# Side chains at the interface of a minibinder and a BIG2 domain-containing protein

The target was a BIG2 domain-containing protein.

Target sequence: MALEHITVDPVKVDINGSIYEKSQAEVKAIIAERTEANLADNEVSTPSVETTLSLNPSAKQTIEKGQTKDITVTTNASDFTVESNNANATVKKSSGKFTITAATKGTSEITVKATAQGGSEKVVKLSVEVTEAASASQG

Starting minibinder, 86 residues: SLRLRLVNRILRPLVPEGGYIRVRFRREGNILYVRFQDRFTRNGEVYTVFQRMRIRFPKGRPINLPPSDYYYTPEEVERFFRRLDQ

Co-folded model of the target and the binder:
Amino acid sequence: MALEHITVDPVKVDINGSIYEKSQAEVKAIIAERTEANLADNEVSTPSVETTLSLNPSAKQTIEKGQTKDITVTTNASDFTVESNNANATVKKSSGKFTITAATKGTSEITVKATAQGGSEKVVKLSVEVTEAASASQG
Amino acid sequence: SLRLRLVNRILRPLVPEGGYIRVRFRREGNILYVRFQDRFTRNGEVYTVFQRMRIRFPKGRPINLPPSDYYYTPEEVERFFRRLDQ
């Protein structure tokens, strides 16, 4: 049986760090009295923050099948994401870096994304070419 | 869709016309937590109003999520939930 279960929690209001449960009617009344709307998490979300994101090395990587390569990620965001577009080269995230594993001859595009608090998302891409060994194995 | 009706019932009191709502997504296995929030001033104080829903999916269903903690229009939220029903 593939039942989809949906639960909706009571609406809550945080006032100076204290959380209260409120009815929908109470919430409507509270919102009707607001004077400045659409506040971000404004202590750290001002638009003056520019997300920075860079990779080292940043140039196209050529990696022999079976080898790995670490890429250092430098960002002012608290975290980042990394994904490969296929299985030719795969990625594993760790603190401040990711590791490329060259699995299958071919190309991959690695996409790295980060969003600094108060900034816009920045995207950086890294090309990877997985090669066979430069000369045939002798044995 | 019942899911879309529930989402609209949540959004109507939380999002003024032409406004945005901040949405946080968190997945734990086959459970998706969605938190809607609005932050504003009232009588010189800063308020955050929020509401969370939980959605259980069949195990193994891939769930493609938009960016978490991003600001969305109600129309964008509806689009996501419509796609989620597919």

All structures here were predicted, and all changes in binding were computed from them rather than measured.

## Strands 2 and 3 and the first helix

The first trial, R39N, was predicted to weaken binding, so the starting design remained the reference. Arg39, on the binder's second strand, had lain against target Leu39, paired backbones with it and hydrogen-bonded to the backbone of target Ala40. The variant could not be placed reliably, but asparagine may be too short to do the same work.

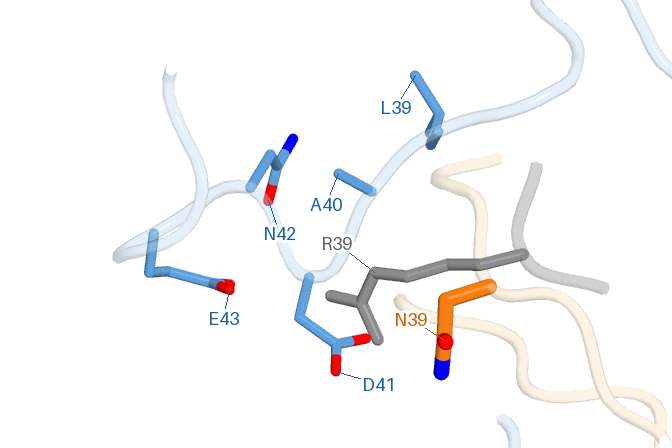
R39N overlaid on the earlier pose, with the old side chain gray, the new one orange and target residues including Leu39 and Ala40 blue. The close-ups each come from a single predicted structure, whose polar contacts are dashed; the description keeps to bonds found in a majority of the models.

L14Y, in the first helix, left predicted binding about the same and was not kept. Leucine had only grazed target Val11, Val27 and Ile31, whereas tyrosine settled against both valines. Elsewhere, binder Arg3 and Ile55 lost their packing with target Ile6 and Glu4, respectively, perhaps offsetting the gain.

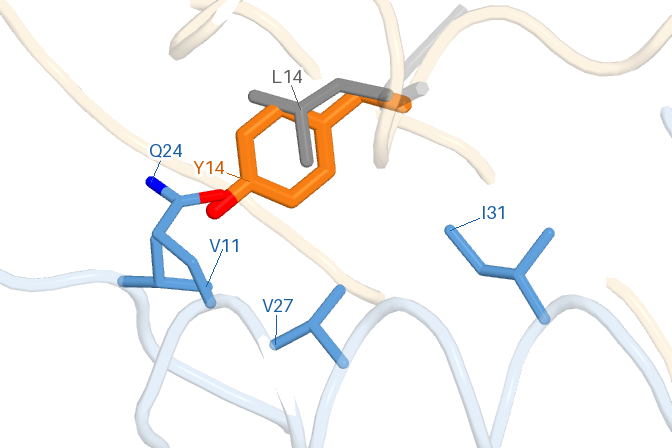
L14Y beside target Val11, Gln24, Val27 and Ile31.

R56H, on the third strand, scored level with the reference and was set aside. Both residues rested against target His5 and made a backbone hydrogen bond with it, a bond that requires no particular side chain.

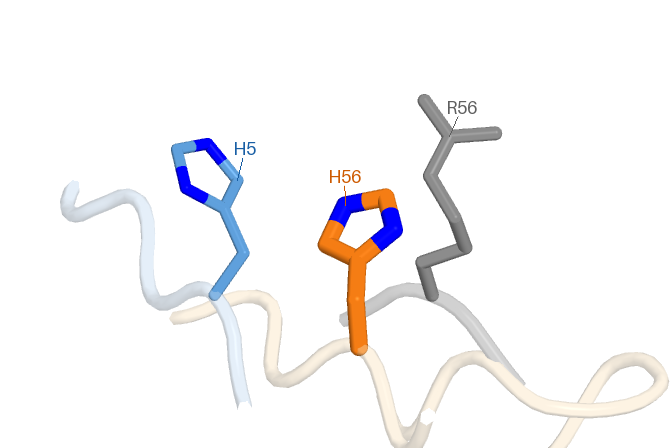
R56H next to target His5.

T41R, on the second strand, was predicted to strengthen binding and became the reference. Threonine had hydrogen-bonded locally, to target Thr35 and Glu36. Arginine kept the backbone pairing with both and reached further, forming salt bridges with target Glu36 and Glu43, touching Leu39 and bonding to the Val44 backbone. A long, positive side chain appeared well suited to this acidic patch.

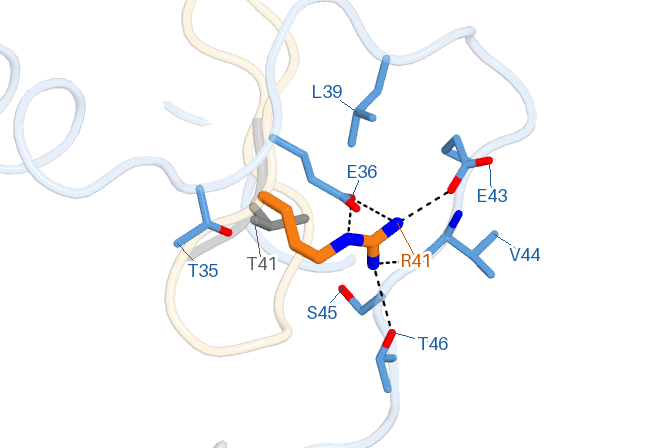
T41R near target Glu36, Leu39, Glu43 and Val44, with the old binder overlaid on the new pose.

With F40N, one position earlier, the modelled interaction got much weaker, and the mutation was dropped. The phenyl ring had nestled among target Ile30, Ile31, Arg34 and Ala37. No dependable pose emerged for the variant; presumably a small polar amide could not cover this largely nonpolar surface.

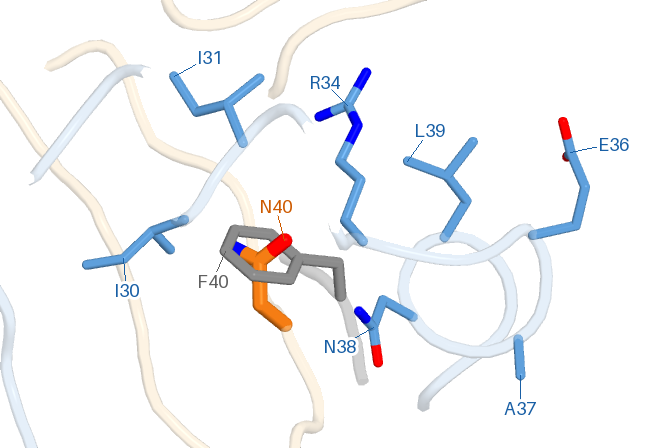
F40N among target Ile30, Ile31, Arg34 and Ala37.

## Strand 4 and the aromatic side chains

Y20L/Y71R was superior by the score, and both mutations joined T41R in the reference. At binder loop position 20, leucine only brushed target Asn38, as tyrosine had. On the fourth strand, Arg71 preserved tyrosine's contact with Asn38 and added a hydrogen bond to the backbone of target Leu39. That bond was a plausible source of the gain, but neither mutation was tested alone.

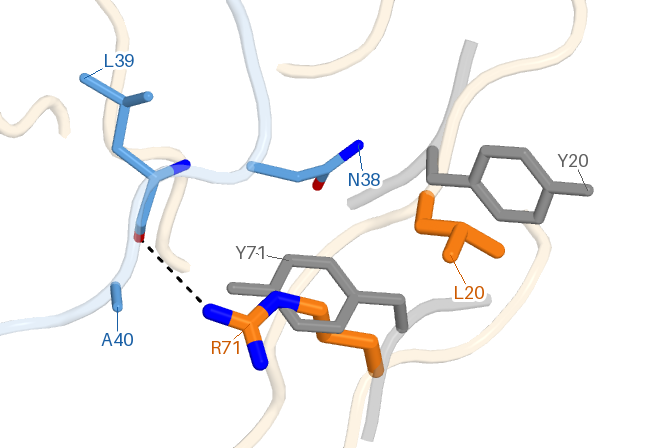
Y20L/Y71R with target Asn38, Leu39 and Ala40.

Y47K, on the third strand, scored far below the reference and was discarded. Tyrosine had covered a hydrophobic cluster of target Val13, Ile15 and Ile30. The variant's placement was uncertain, but lysine would bring a charge and much less flat surface to those side chains.

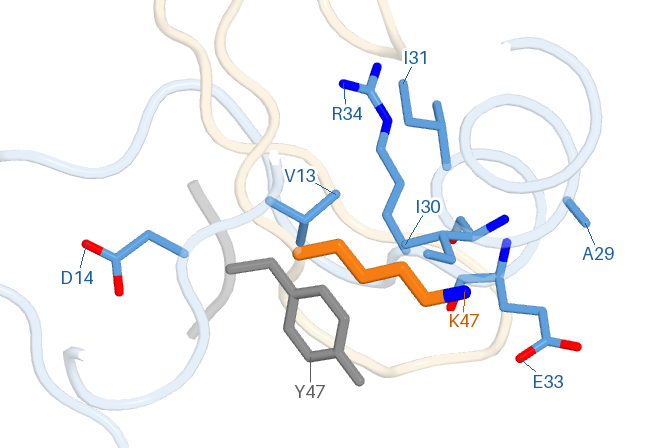
Y47K overlaid on the earlier pose, near target Val13, Asp14 and Ile30.

F40L sharply reduced predicted binding, so binder Phe40 stayed. Leucine retained the hydrophobic character facing target Ile30 and Ile31, yet gave no trustworthy pose. Together with F40N, this suggested that the site needed the ring's size or shape as well as its greasiness.

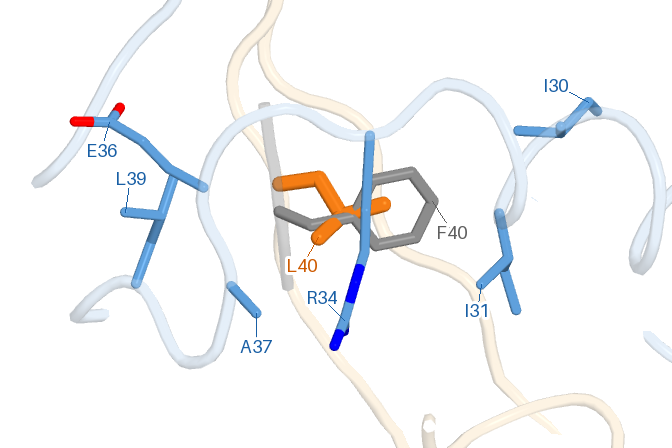
F40L overlaid on the earlier pose, among target Ile30, Ile31, Arg34 and Ala37.

Y47R was far inferior by the score and was not retained. As with lysine, the complex could not be modelled with confidence. Arginine has a flat end, but a charged one, and was probably a poor substitute for an aromatic ring against target Val13, Ile15 and Ile30.

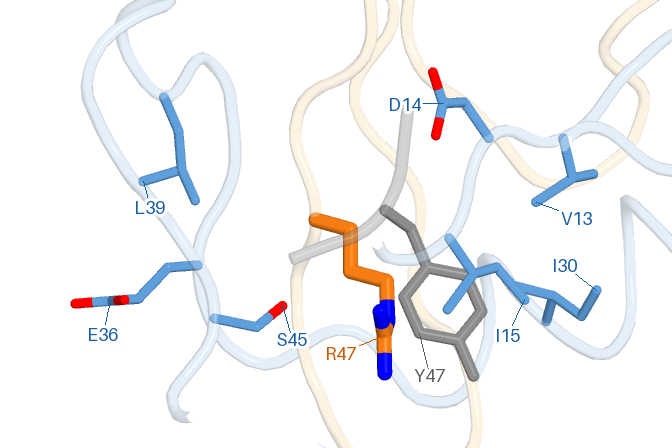
Y47R overlaid on the earlier pose, beside target Val13, Ile15 and Ile30.

F50Y, further along the third strand, left predicted binding essentially unchanged, and the reference stood. Tyrosine kept the backbone bond and packing with target Lys12 but lost contact with target Ile19, while binder Arg56 gained contact with target His5. The extra hydroxyl seemed to be tolerated without being useful.

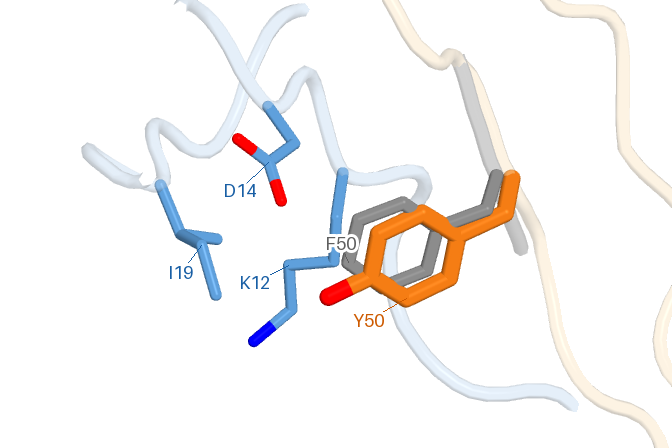
F50Y with target Lys12, Asp14 and Ile19.

## Along the hairpin of strands 2 and 3

R41E/F57L was predicted to weaken binding greatly and was rejected. Binder Glu41 lost arginine's salt bridges and backbone pairing, leaving only a glancing contact with target Asn38, and binder Arg39 lost its hold on target Leu39 and Ala40. New contacts elsewhere did not compensate. Binder loop position 57 hardly met the target with either residue. Repulsion from target Glu36 and Glu43 was therefore the likelier cause, though the pair did not isolate it.

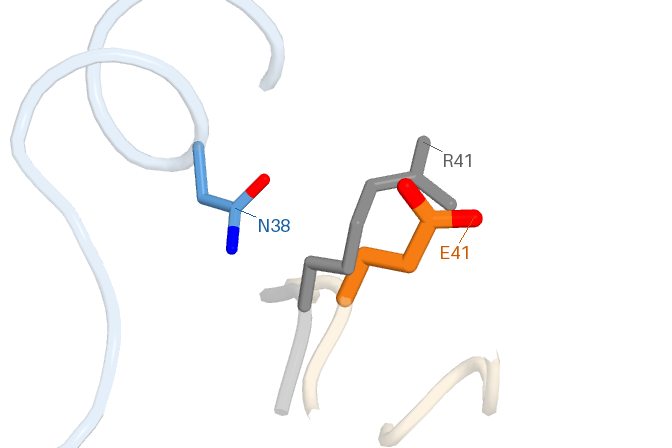
R41E near target Asn38, with the old binder overlaid on the new pose.

Q51H made the modelled interaction much weaker and was not kept. On the third strand, glutamine had fitted against target Val8 and Val11 while hydrogen-bonding to target Gln24 and the Asp9 backbone. The variant had no reliable pose, but a rigid imidazole may have been unable to satisfy that mixture of packing and polar geometry.

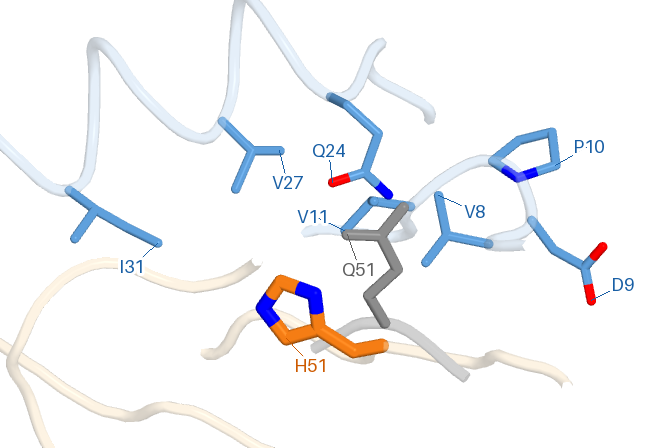
Q51H amid target Val8, Asp9, Val11 and Gln24.

V46A/D85H scored below the reference, and neither mutation went forward. Early in the third strand, alanine kept valine's contact with target Val44 and its backbone bond to Ser45, but lost the packing against target Leu39 and Ser45. Binder position 85, in the second helix, only skimmed the target's N-terminus before and after. The lost packing could explain the result, despite new hydrogen bonds elsewhere, although D85H may have contributed.

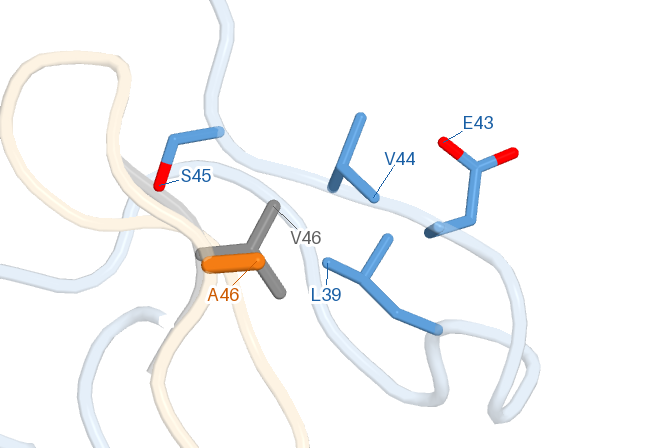
V46A facing target Leu39, Val44 and Ser45.

For F40H/M53T, predicted binding was greatly reduced, and the pair was dropped. Binder His40 still met target Arg34 and Ala37 but no longer Ile30 or Ile31. On the third strand, Thr53 scarcely reached target Val8, against which methionine had rested. Both mutations removed hydrophobic contact, so their shares of the loss could not be separated.

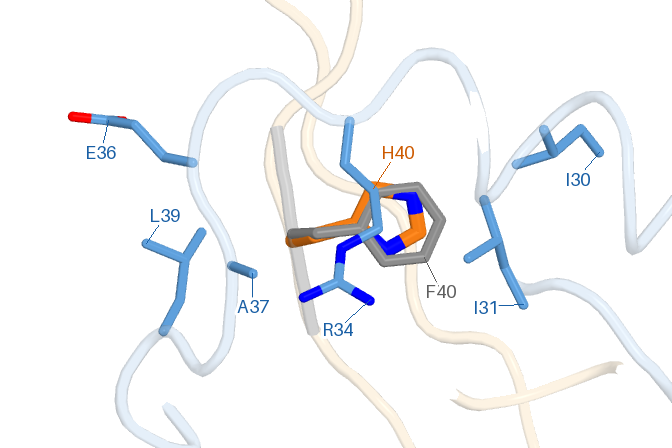
F40H with target Ile30, Ile31, Arg34 and Ala37.

R56H, now tried on the updated reference, again made no appreciable difference to the score and was left out. Here arginine had made only the backbone bond to target His5. Histidine kept it and added packing against the same residue, to no evident benefit.

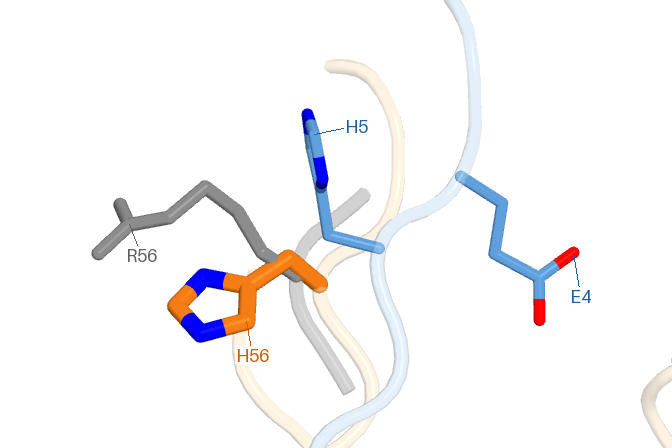
R56H beside target Glu4 and His5.

N43H, in the hairpin's turn, also scored about even and was not adopted. Asparagine had lain at the fringe of target Glu33, and histidine made only faint contact with that residue and target Ser48. There was apparently little to gain or lose in the exchange.

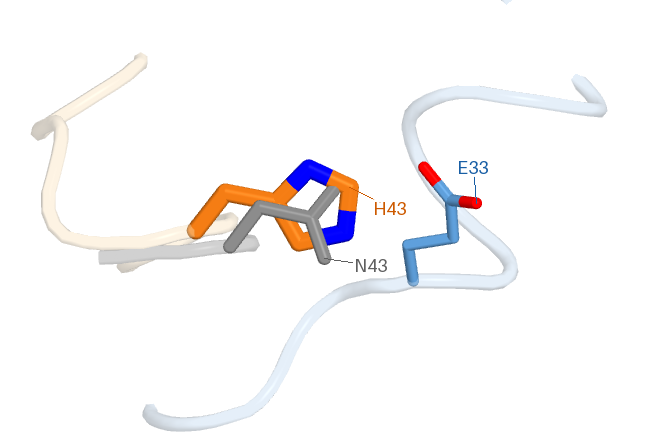
N43H near target Glu33.

L20M/F50L was inferior by the score, leaving the reference as it was. Binder Met20 made no consistent contact where leucine had grazed target Asn38. Binder Leu50 kept its backbone bond to target Lys12 but lost the ring's packing against Lys12 and Ile19. Its neighbours loosened too: Gln51 left target Val8, and Arg52 lost its salt bridge to target Asp9. Since F50Y had given up Ile19 at no clear cost, covering Lys12 may have mattered more, although L20M could not be excluded.

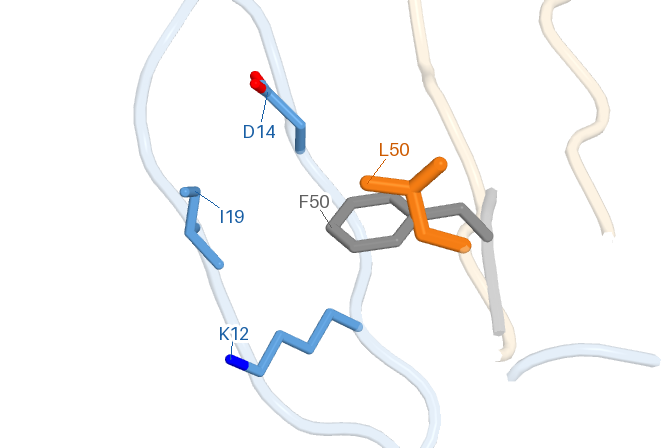
F50L alongside target Lys12, Asp14 and Ile19.

V46K was predicted to weaken binding and was discarded. Lysine made hydrogen bonds with target Asn16 and the Glu43 backbone, but gave up valine's snug fit against target Leu39, Val44 and Ser45. Binder Arg39 also lost its bond to target Ala40. As the alanine-containing variant had hinted, nonpolar packing here seemed worth more than additional polar contacts.

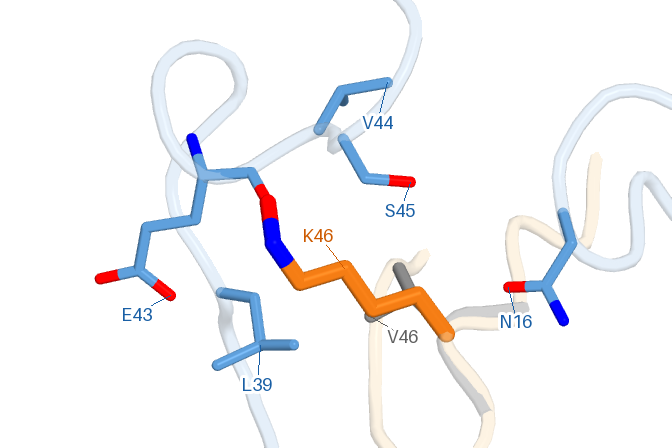
V46K near target Asn16, Leu39, Glu43 and Val44, with the old binder overlaid on the new pose.

## The first helix against the target's helix

P13L improved predicted binding and was carried forward. Proline had only brushed target Gln24, Val27 and Ile31, whereas leucine lay against target Val11, Val27 and Lys28. Nearby contacts shifted: binder Leu6 gained target Val8, for example, while binder Phe40 lost target Ile31. The larger hydrophobic side chain probably helped, and replacing proline may also have steadied the helix by supplying a backbone amide hydrogen.

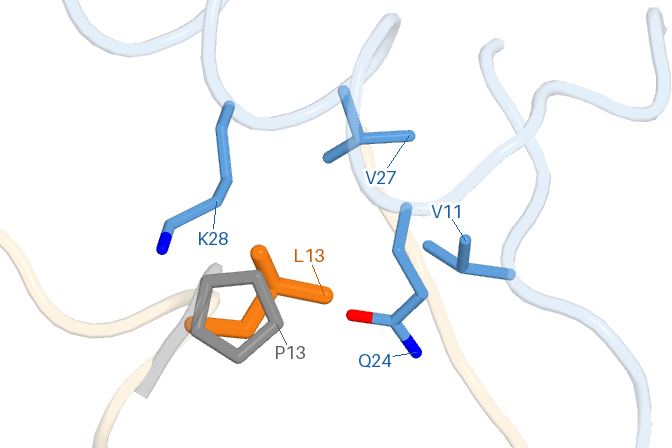
P13L facing target Val11, Gln24, Val27 and Lys28.

## The interface as a whole

The best design carried P13L/Y20L/T41R/Y71R. It scored far above the start, and its interface was predicted with confidence.

Final sequence: SLRLRLVNRILRLLVPEGGLIRVRFRREGNILYVRFQDRFRRNGEVYTVFQRMRIRFPKGRPINLPPSDYRYTPEEVERFFRRLDQ

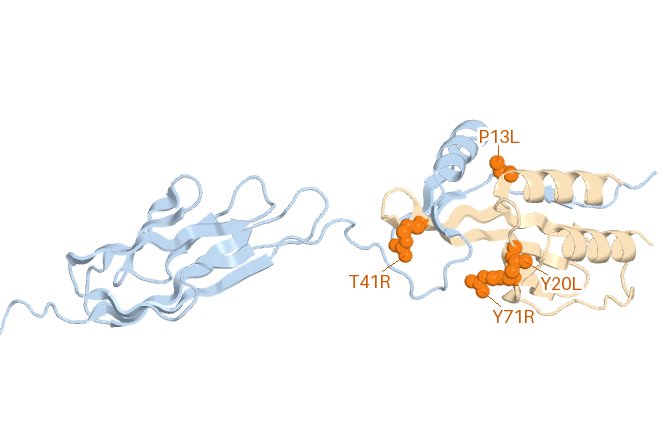
The final complex, with the target pale blue, the binder pale orange and the side chains that differ from the start as orange spheres.

The predictions favored a binder that paired backbones with the target along two strands, the third following target His5 to Asp14 and the second following Thr35 to Leu39. On that frame, they favored large aromatic side chains at binder positions 40 and 47, with phenylalanine against target Ile30 and Arg34 and tyrosine over Val13, Ile15 and Ile30. Either ring served at binder position 50, over target Lys12. Aliphatic residues suited binder position 13, where leucine met the target's helix, and position 46, where valine met target Leu39 and Val44.

Among the binder's polar residues, the predictions favored Arg41 between target Glu36 and Glu43, Arg39 along the backbone around target Ala40, and Gln51 beside target Val8 and Asp9. Binder Arg71 was supported only in combination with Leu20. Binder positions 14, 43 and 56 tolerated the one replacement tried at each.

By the same predictions, the changes to avoid in the binder were positive charge at 46 or 47, smaller or more polar residues at 40, asparagine at 39, histidine at 51 and probably an acid at 41. Extra hydrogen bonds did not generally make up for lost hydrophobic packing in these models.